Scientist: The target is a TonB C-terminal domain-containing protein from Gemmatimonadota: MNRFSAVLLALTALAACEREPVVETAPRQLTPPPFQYPEELWDAGVQGKTVLSIRVNVQGTVDSVKVDTTSGHKGFDSAAVAGTRDLRFAPATRGGAPVARWVVLPVEFQIEPSDSAAKSASDAATP

The starting binder is a nanobody: QVQLQESGGGLVQPGGSLRLSCAASGTIIDLISMGWYRQAPGKERELVASINYDGKTKYAESVEGRFTISRDNVKNTLYLQMNSLKPEDTAMYYCRDGFTGSWGQGTQVTVSS

Where do they meet?

Colleague: Every structure here, and every gain, loss or tie in binding, is computed rather than measured. The target offers a strand, D63 to V67, and a helical face including K74, S78, V81 and R85. Numbering the nanobody sequentially, its CDR1 residues G26 and I28 lie along the strand, while D30, L31 and CDR2's Y53 meet the helix. Its F99, in CDR3, spans both. Each mutant is built on and compared with the incumbent, the best design so far.

Scientist: Does D30R+Y53F bind more tightly than the starting design?

Colleague: No, it is predicted to bind far less tightly. Binder D30 originally forms a salt bridge with target K74, and Y53 rests against K74 and S78. Arginine may repel that lysine, but the mutant cannot be placed reliably, and neither substitution can be blamed alone.

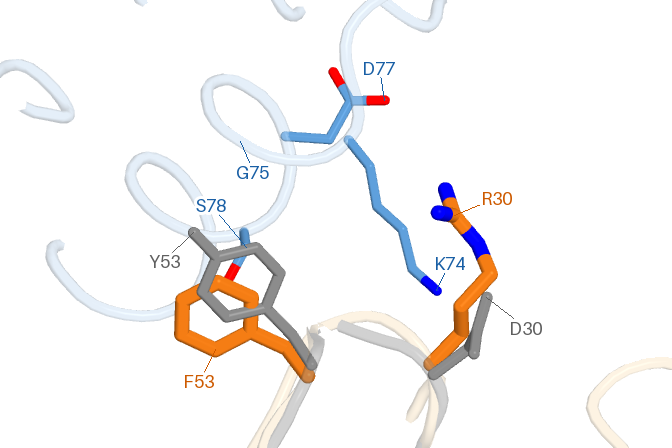
D30R+Y53F is laid onto the earlier design's pose, with old side chains gray, new ones orange, and target K74, G75, D77 and S78 blue. The close-ups each come from a single predicted structure, whose polar contacts are dashed; the discussion ignores those that don't recur across predictions.

Scientist: How does T27I+Y53D stack up against the incumbent?

Colleague: Ahead on predicted binding, so both substitutions carry forward. Isoleucine settles against target V65, which threonine only grazed. Aspartate keeps the backbone hydrogen bond to target K74 and adds a hydrogen bond to S78, although binder L31 loses its own to that serine. Either the nonpolar contact or the polar one could be responsible.

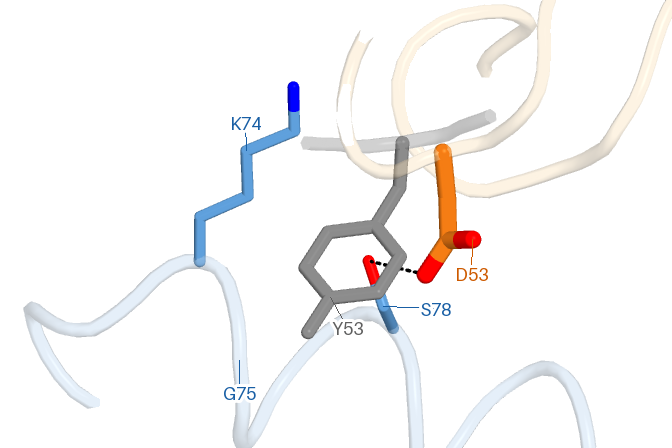
Y53D is shown with target K74, G75 and S78.

Scientist: How would you describe the impact of I32V+F99Y on binding?

Colleague: Negative, the predictions say. Binder position 32 only brushes target V81 either way. Tyrosine gains a hydrogen bond to target T84 but loses phenylalanine's contact with V62, possibly a poor trade, though its effect is not isolated.

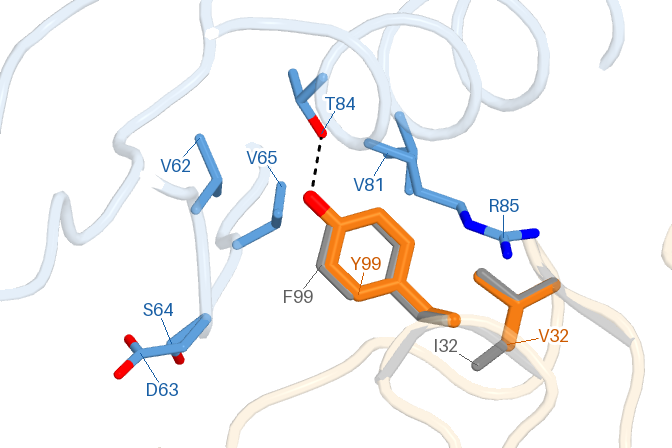
I32V+F99Y is shown with target residues including V62, V81 and T84.

Scientist: What is the expected outcome of F99L+T100L?

Colleague: Likely comparable binding, so the incumbent stays. Binder L99 gives up target V62 and V65 while reaching A82, and L100 lies against target D63, which threonine hardly reached. Gains and losses may cancel.

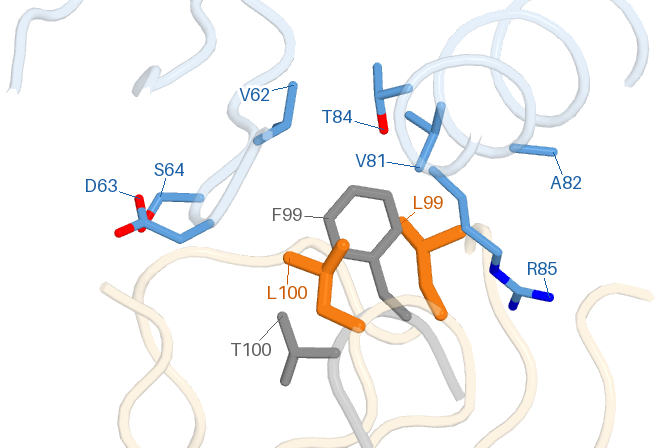
F99L+T100L is shown with target residues including V62, D63, A82 and R85.

Scientist: Does G26S improve on the incumbent?

Colleague: No, predicted binding declines sharply. The glycine's backbone hydrogen-bonds to target S64 and V65, while the mutant has no dependable pose. Glycine's flexibility may help the loop fit against this strand.

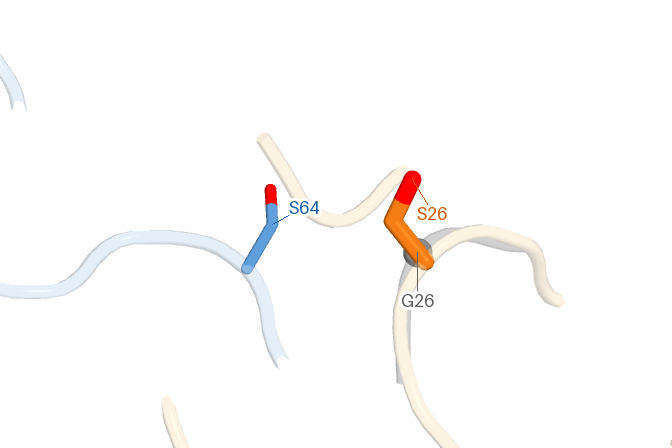
G26S is shown beside target S64.

Scientist: What happens when the binder carries F99W?

Colleague: Binding is expected to improve, and this becomes the incumbent. Tryptophan keeps phenylalanine's contacts with target V62, V65, V81 and R85, extends to D63 and S64, and adds hydrogen bonds to T84 and the V81 backbone. Its larger ring system, with an NH donor, seems to suit the space between strand and helix.

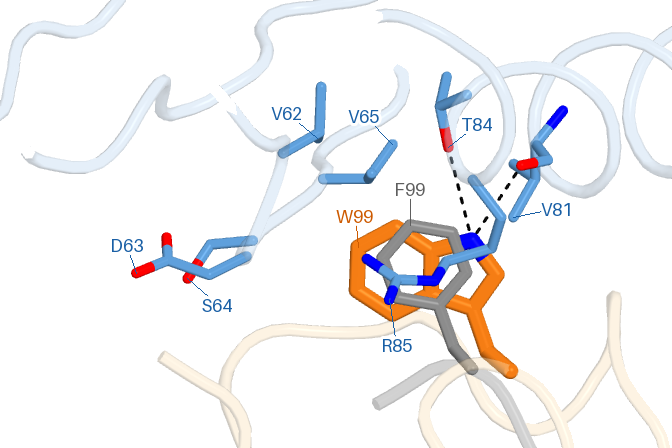
F99W is shown with target V62 through V65, V81, T84 and R85.

Scientist: Does the T100E mutant bind more tightly?

Colleague: No, much less tightly in the predictions. Binder T100 now leans on target R85, so glutamate might seem a natural partner, yet no convincing pose emerges. Repulsion from nearby target D63 is one possibility.

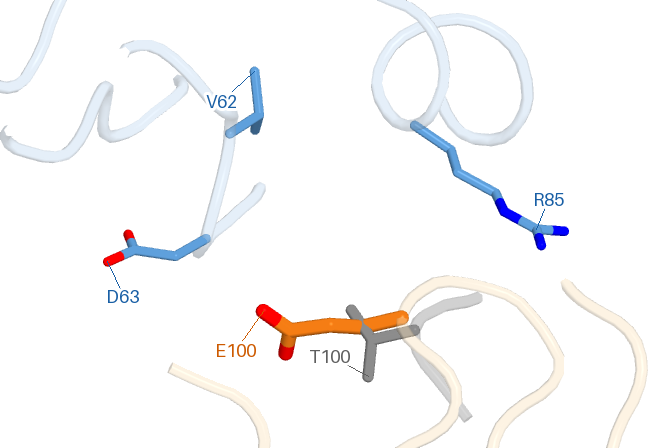
T100E is shown with target V62, D63 and R85.

Scientist: How does L31N compare with the incumbent?

Colleague: Far behind on computed binding. Leucine covers target K74, D77, S78 and V81; with asparagine, the binder's placement becomes uncertain. A polar amide probably cannot replace that hydrophobic packing on the helix.

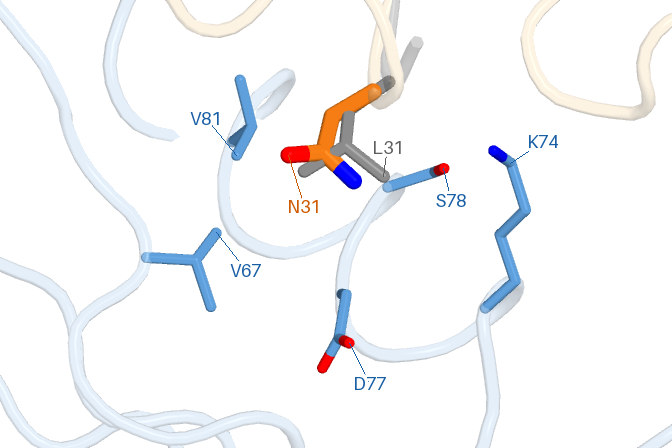
L31N is shown with target V67, K74, D77, S78 and V81.

Scientist: What impact does I27L+W99G have?

Colleague: A strongly negative one on predicted binding. The incumbent's I27 touches target V65 and its W99 bridges strand and helix, whereas the mutant has no trustworthy pose. Removing the whole tryptophan side chain is the likelier cause, but the substitutions come together.

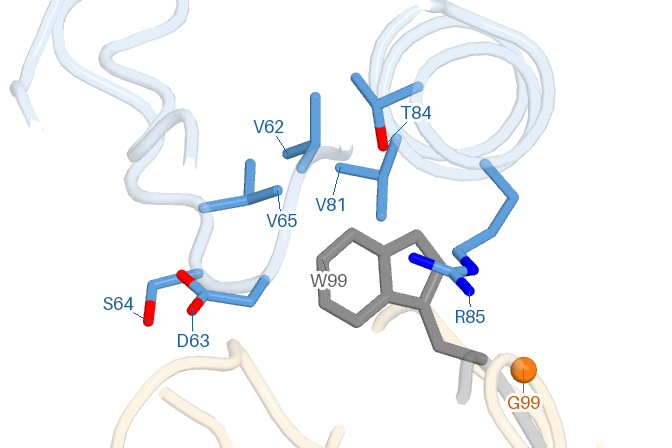
W99G is laid onto the earlier design's pose, with target V62 through V65, V81, T84 and R85.

Scientist: What should we expect from I28P?

Colleague: Improved binding is predicted, and proline is kept. Isoleucine touches target V65, K66 and V67, but proline touches only V65. The binder also loses D30's salt bridge to target K74 and L31's backbone hydrogen bond to target S78. The contacts don't explain the gain; perhaps proline stiffens CDR1 in a useful shape.

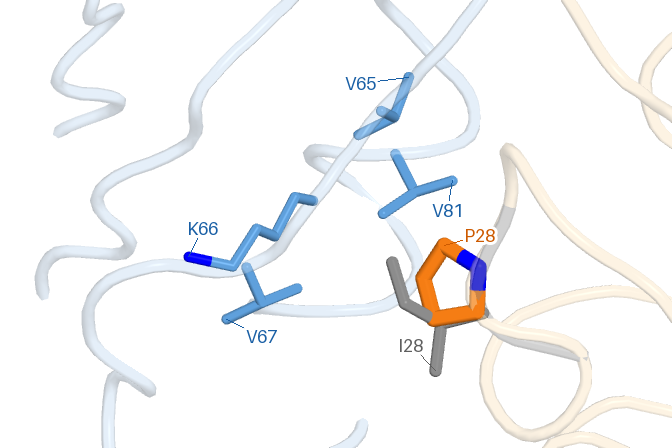
I28P is shown with target V65, K66, V67 and V81.

Scientist: Is binding improved with D30N?

Colleague: No, it is computed to be on a par, so D30 stays. Both residues make a backbone hydrogen bond to target K74. With the salt bridge already gone, the negative charge appears dispensable.

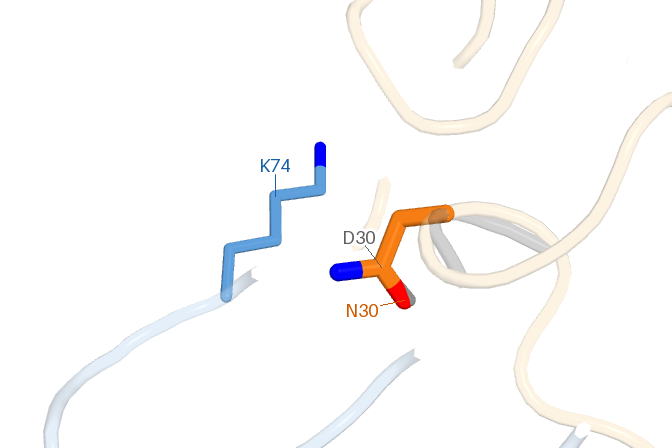
D30N is shown beside target K74.

Scientist: What happens to binding with W99N?

Colleague: It is predicted to deteriorate. Asparagine retains a hydrogen bond to target T84 and contact with R85, but loses tryptophan's packing across V62 to V65. That hydrogen bond apparently cannot make up for the missing bulk.

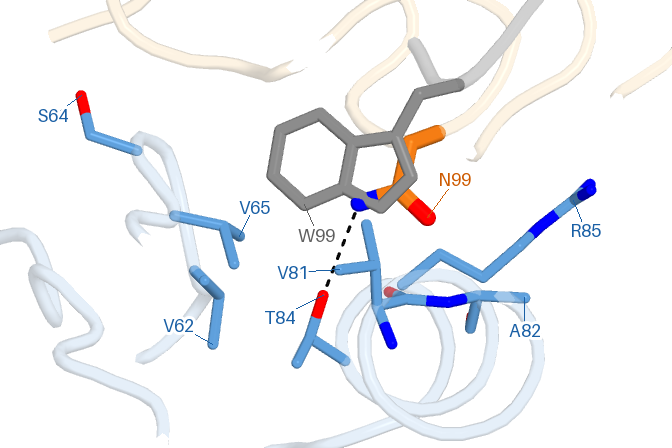
W99N is shown with target residues including V62, V65, T84 and R85.

Scientist: Does G26S+I32L bind more tightly than the incumbent?

Colleague: No, less tightly, as modelled. Binder S26 adds contacts with target S64, and L32 meets target V81 more fully than isoleucine does. However, binder Q1 and V2 lose backbone hydrogen bonds to the strand, and I27 leaves target V65. Both mutants containing G26S fall behind, suggesting that serine disturbs the fit here.

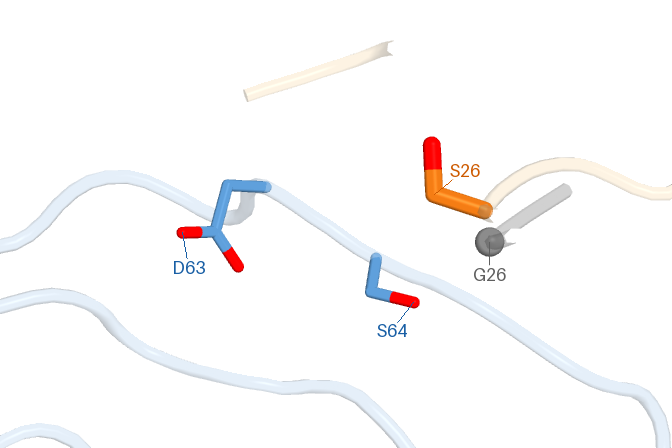
G26S is shown with target D63 and S64.

Scientist: Where does D30E+L31D stand against the incumbent?

Colleague: Far behind in predicted binding. Binder position 30 keeps its backbone hydrogen bond to target K74. D31 still touches the helix, with a salt bridge to target K74 and a hydrogen bond to S78. Those contacts look favorable, but burying a charge in leucine's place may cost more than they return.

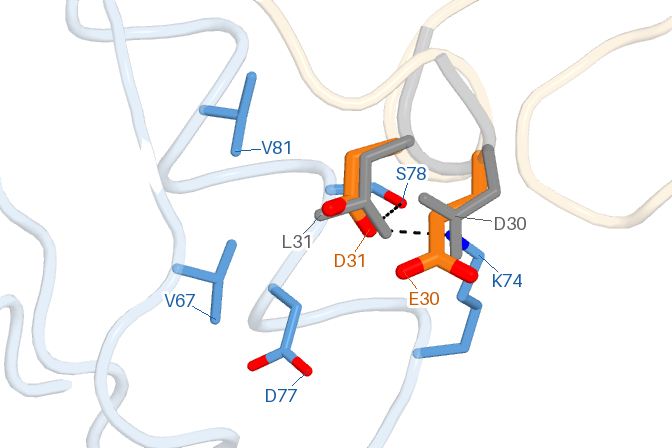
D30E+L31D is shown with target V67, K74, D77, S78 and V81.

Scientist: How would you describe the effect of L31A+D53P?

Colleague: Strongly negative, by prediction. Of leucine's packing partners, alanine keeps only target V81, and proline loses aspartate's hydrogen bonds to target K74 and S78. Both plausibly loosen the hold on the helix, even though binder D30 regains its salt bridge.

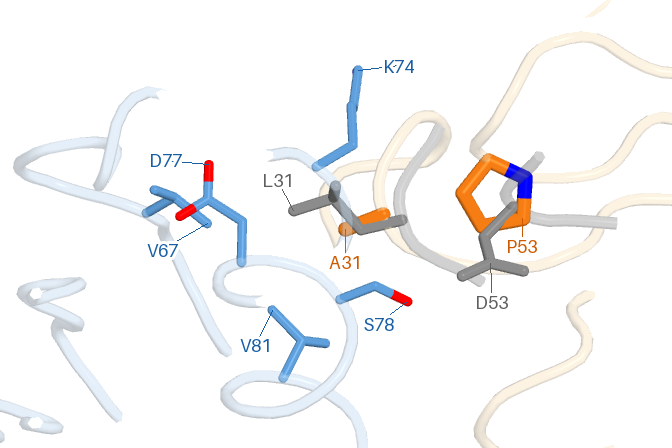
L31A+D53P is shown with target V67, K74, D77, S78 and V81.

Scientist: What is the expected result of D53E+W99T?

Colleague: Binding is expected to be severely impaired. The longer glutamate keeps the backbone hydrogen bond to target K74 but loses S78. Threonine merely skims target V81 and R85, leaving tryptophan's broad footprint empty. Either loss could contribute.

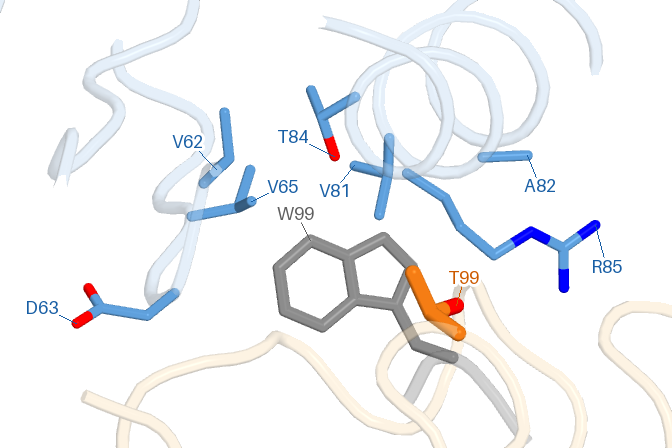
W99T is shown with target residues including V62, V65, V81 and R85.

Scientist: Compared with the incumbent, does T100H improve binding?

Colleague: Yes, predicted binding improves, and histidine carries forward. Threonine has no consistent target contact at this stage. Histidine hydrogen-bonds to the backbone of target V62 and rests against R85, so its polar ring seems able to reach both.

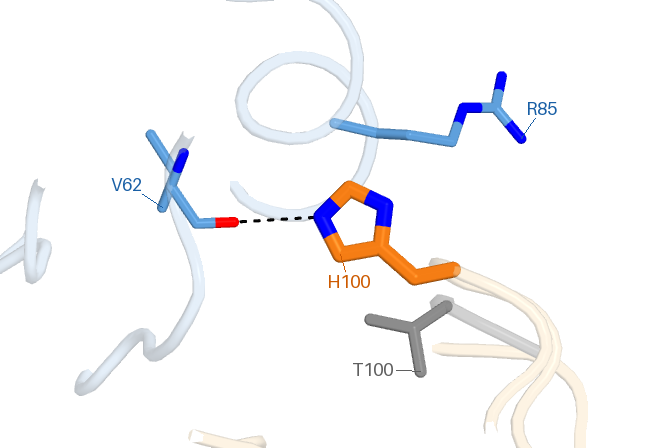
T100H is shown with target V62 and R85.

Scientist: What happens when the binder carries L31V?

Colleague: Computed binding deteriorates greatly. Valine keeps target V81 but loses K74, D77 and S78. It is hydrophobic like leucine but shorter and branched nearer the backbone, so reach and shape appear to matter too.

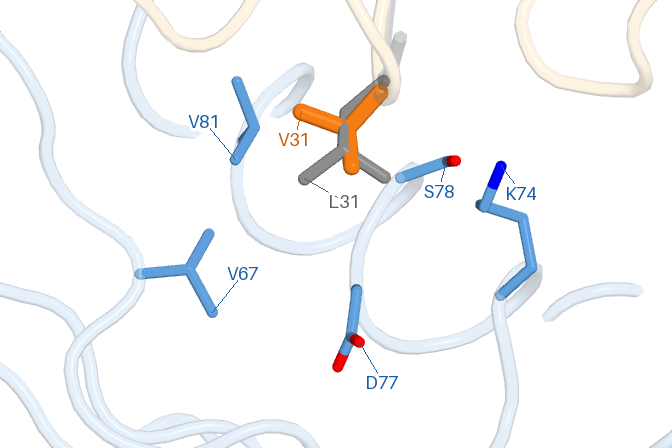
L31V is shown with target V67, K74, D77, S78 and V81.

Scientist: Which design is best overall?

Colleague: The one carrying T27I+I28P+Y53D+F99W+T100H, which has a confidently modelled interface and is predicted to bind far better than the start. Its sequence is: QVQLQESGGGLVQPGGSLRLSCAASGIPIDLISMGWYRQAPGKERELVASINDDGKTKYAESVEGRFTISRDNVKNTLYLQMNSLKPEDTAMYYCRDGWHGSWGQGTQVTVSS

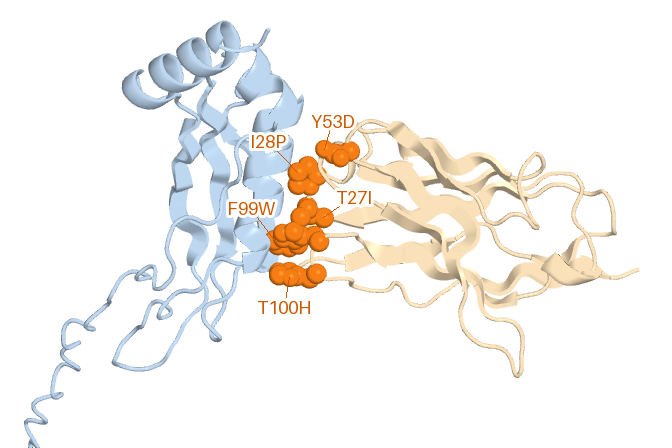
The whole final complex shows the target in pale blue and the binder in pale orange, with side chains that differ from the start as orange spheres.

Scientist: What does this target want from a binder?

Colleague: The predictions favor two hydrophobic anchors on the binder: leucine at 31 against the helix, and tryptophan at 99 between helix and strand. They also favor glycine at 26 for backbone pairing with the strand, proline at 28, and histidine at 100 reaching target V62 and R85. Nonpolar I27 and short, hydrogen-bonding D53 are supported as a pair, while position 30 accepts aspartate or asparagine.

They disfavor shorter or polar side chains at binder position 31, small ones at 99, serine at 26 and glutamate at 100. An added hydrogen bond or salt bridge does not appear to be worth giving up either anchor.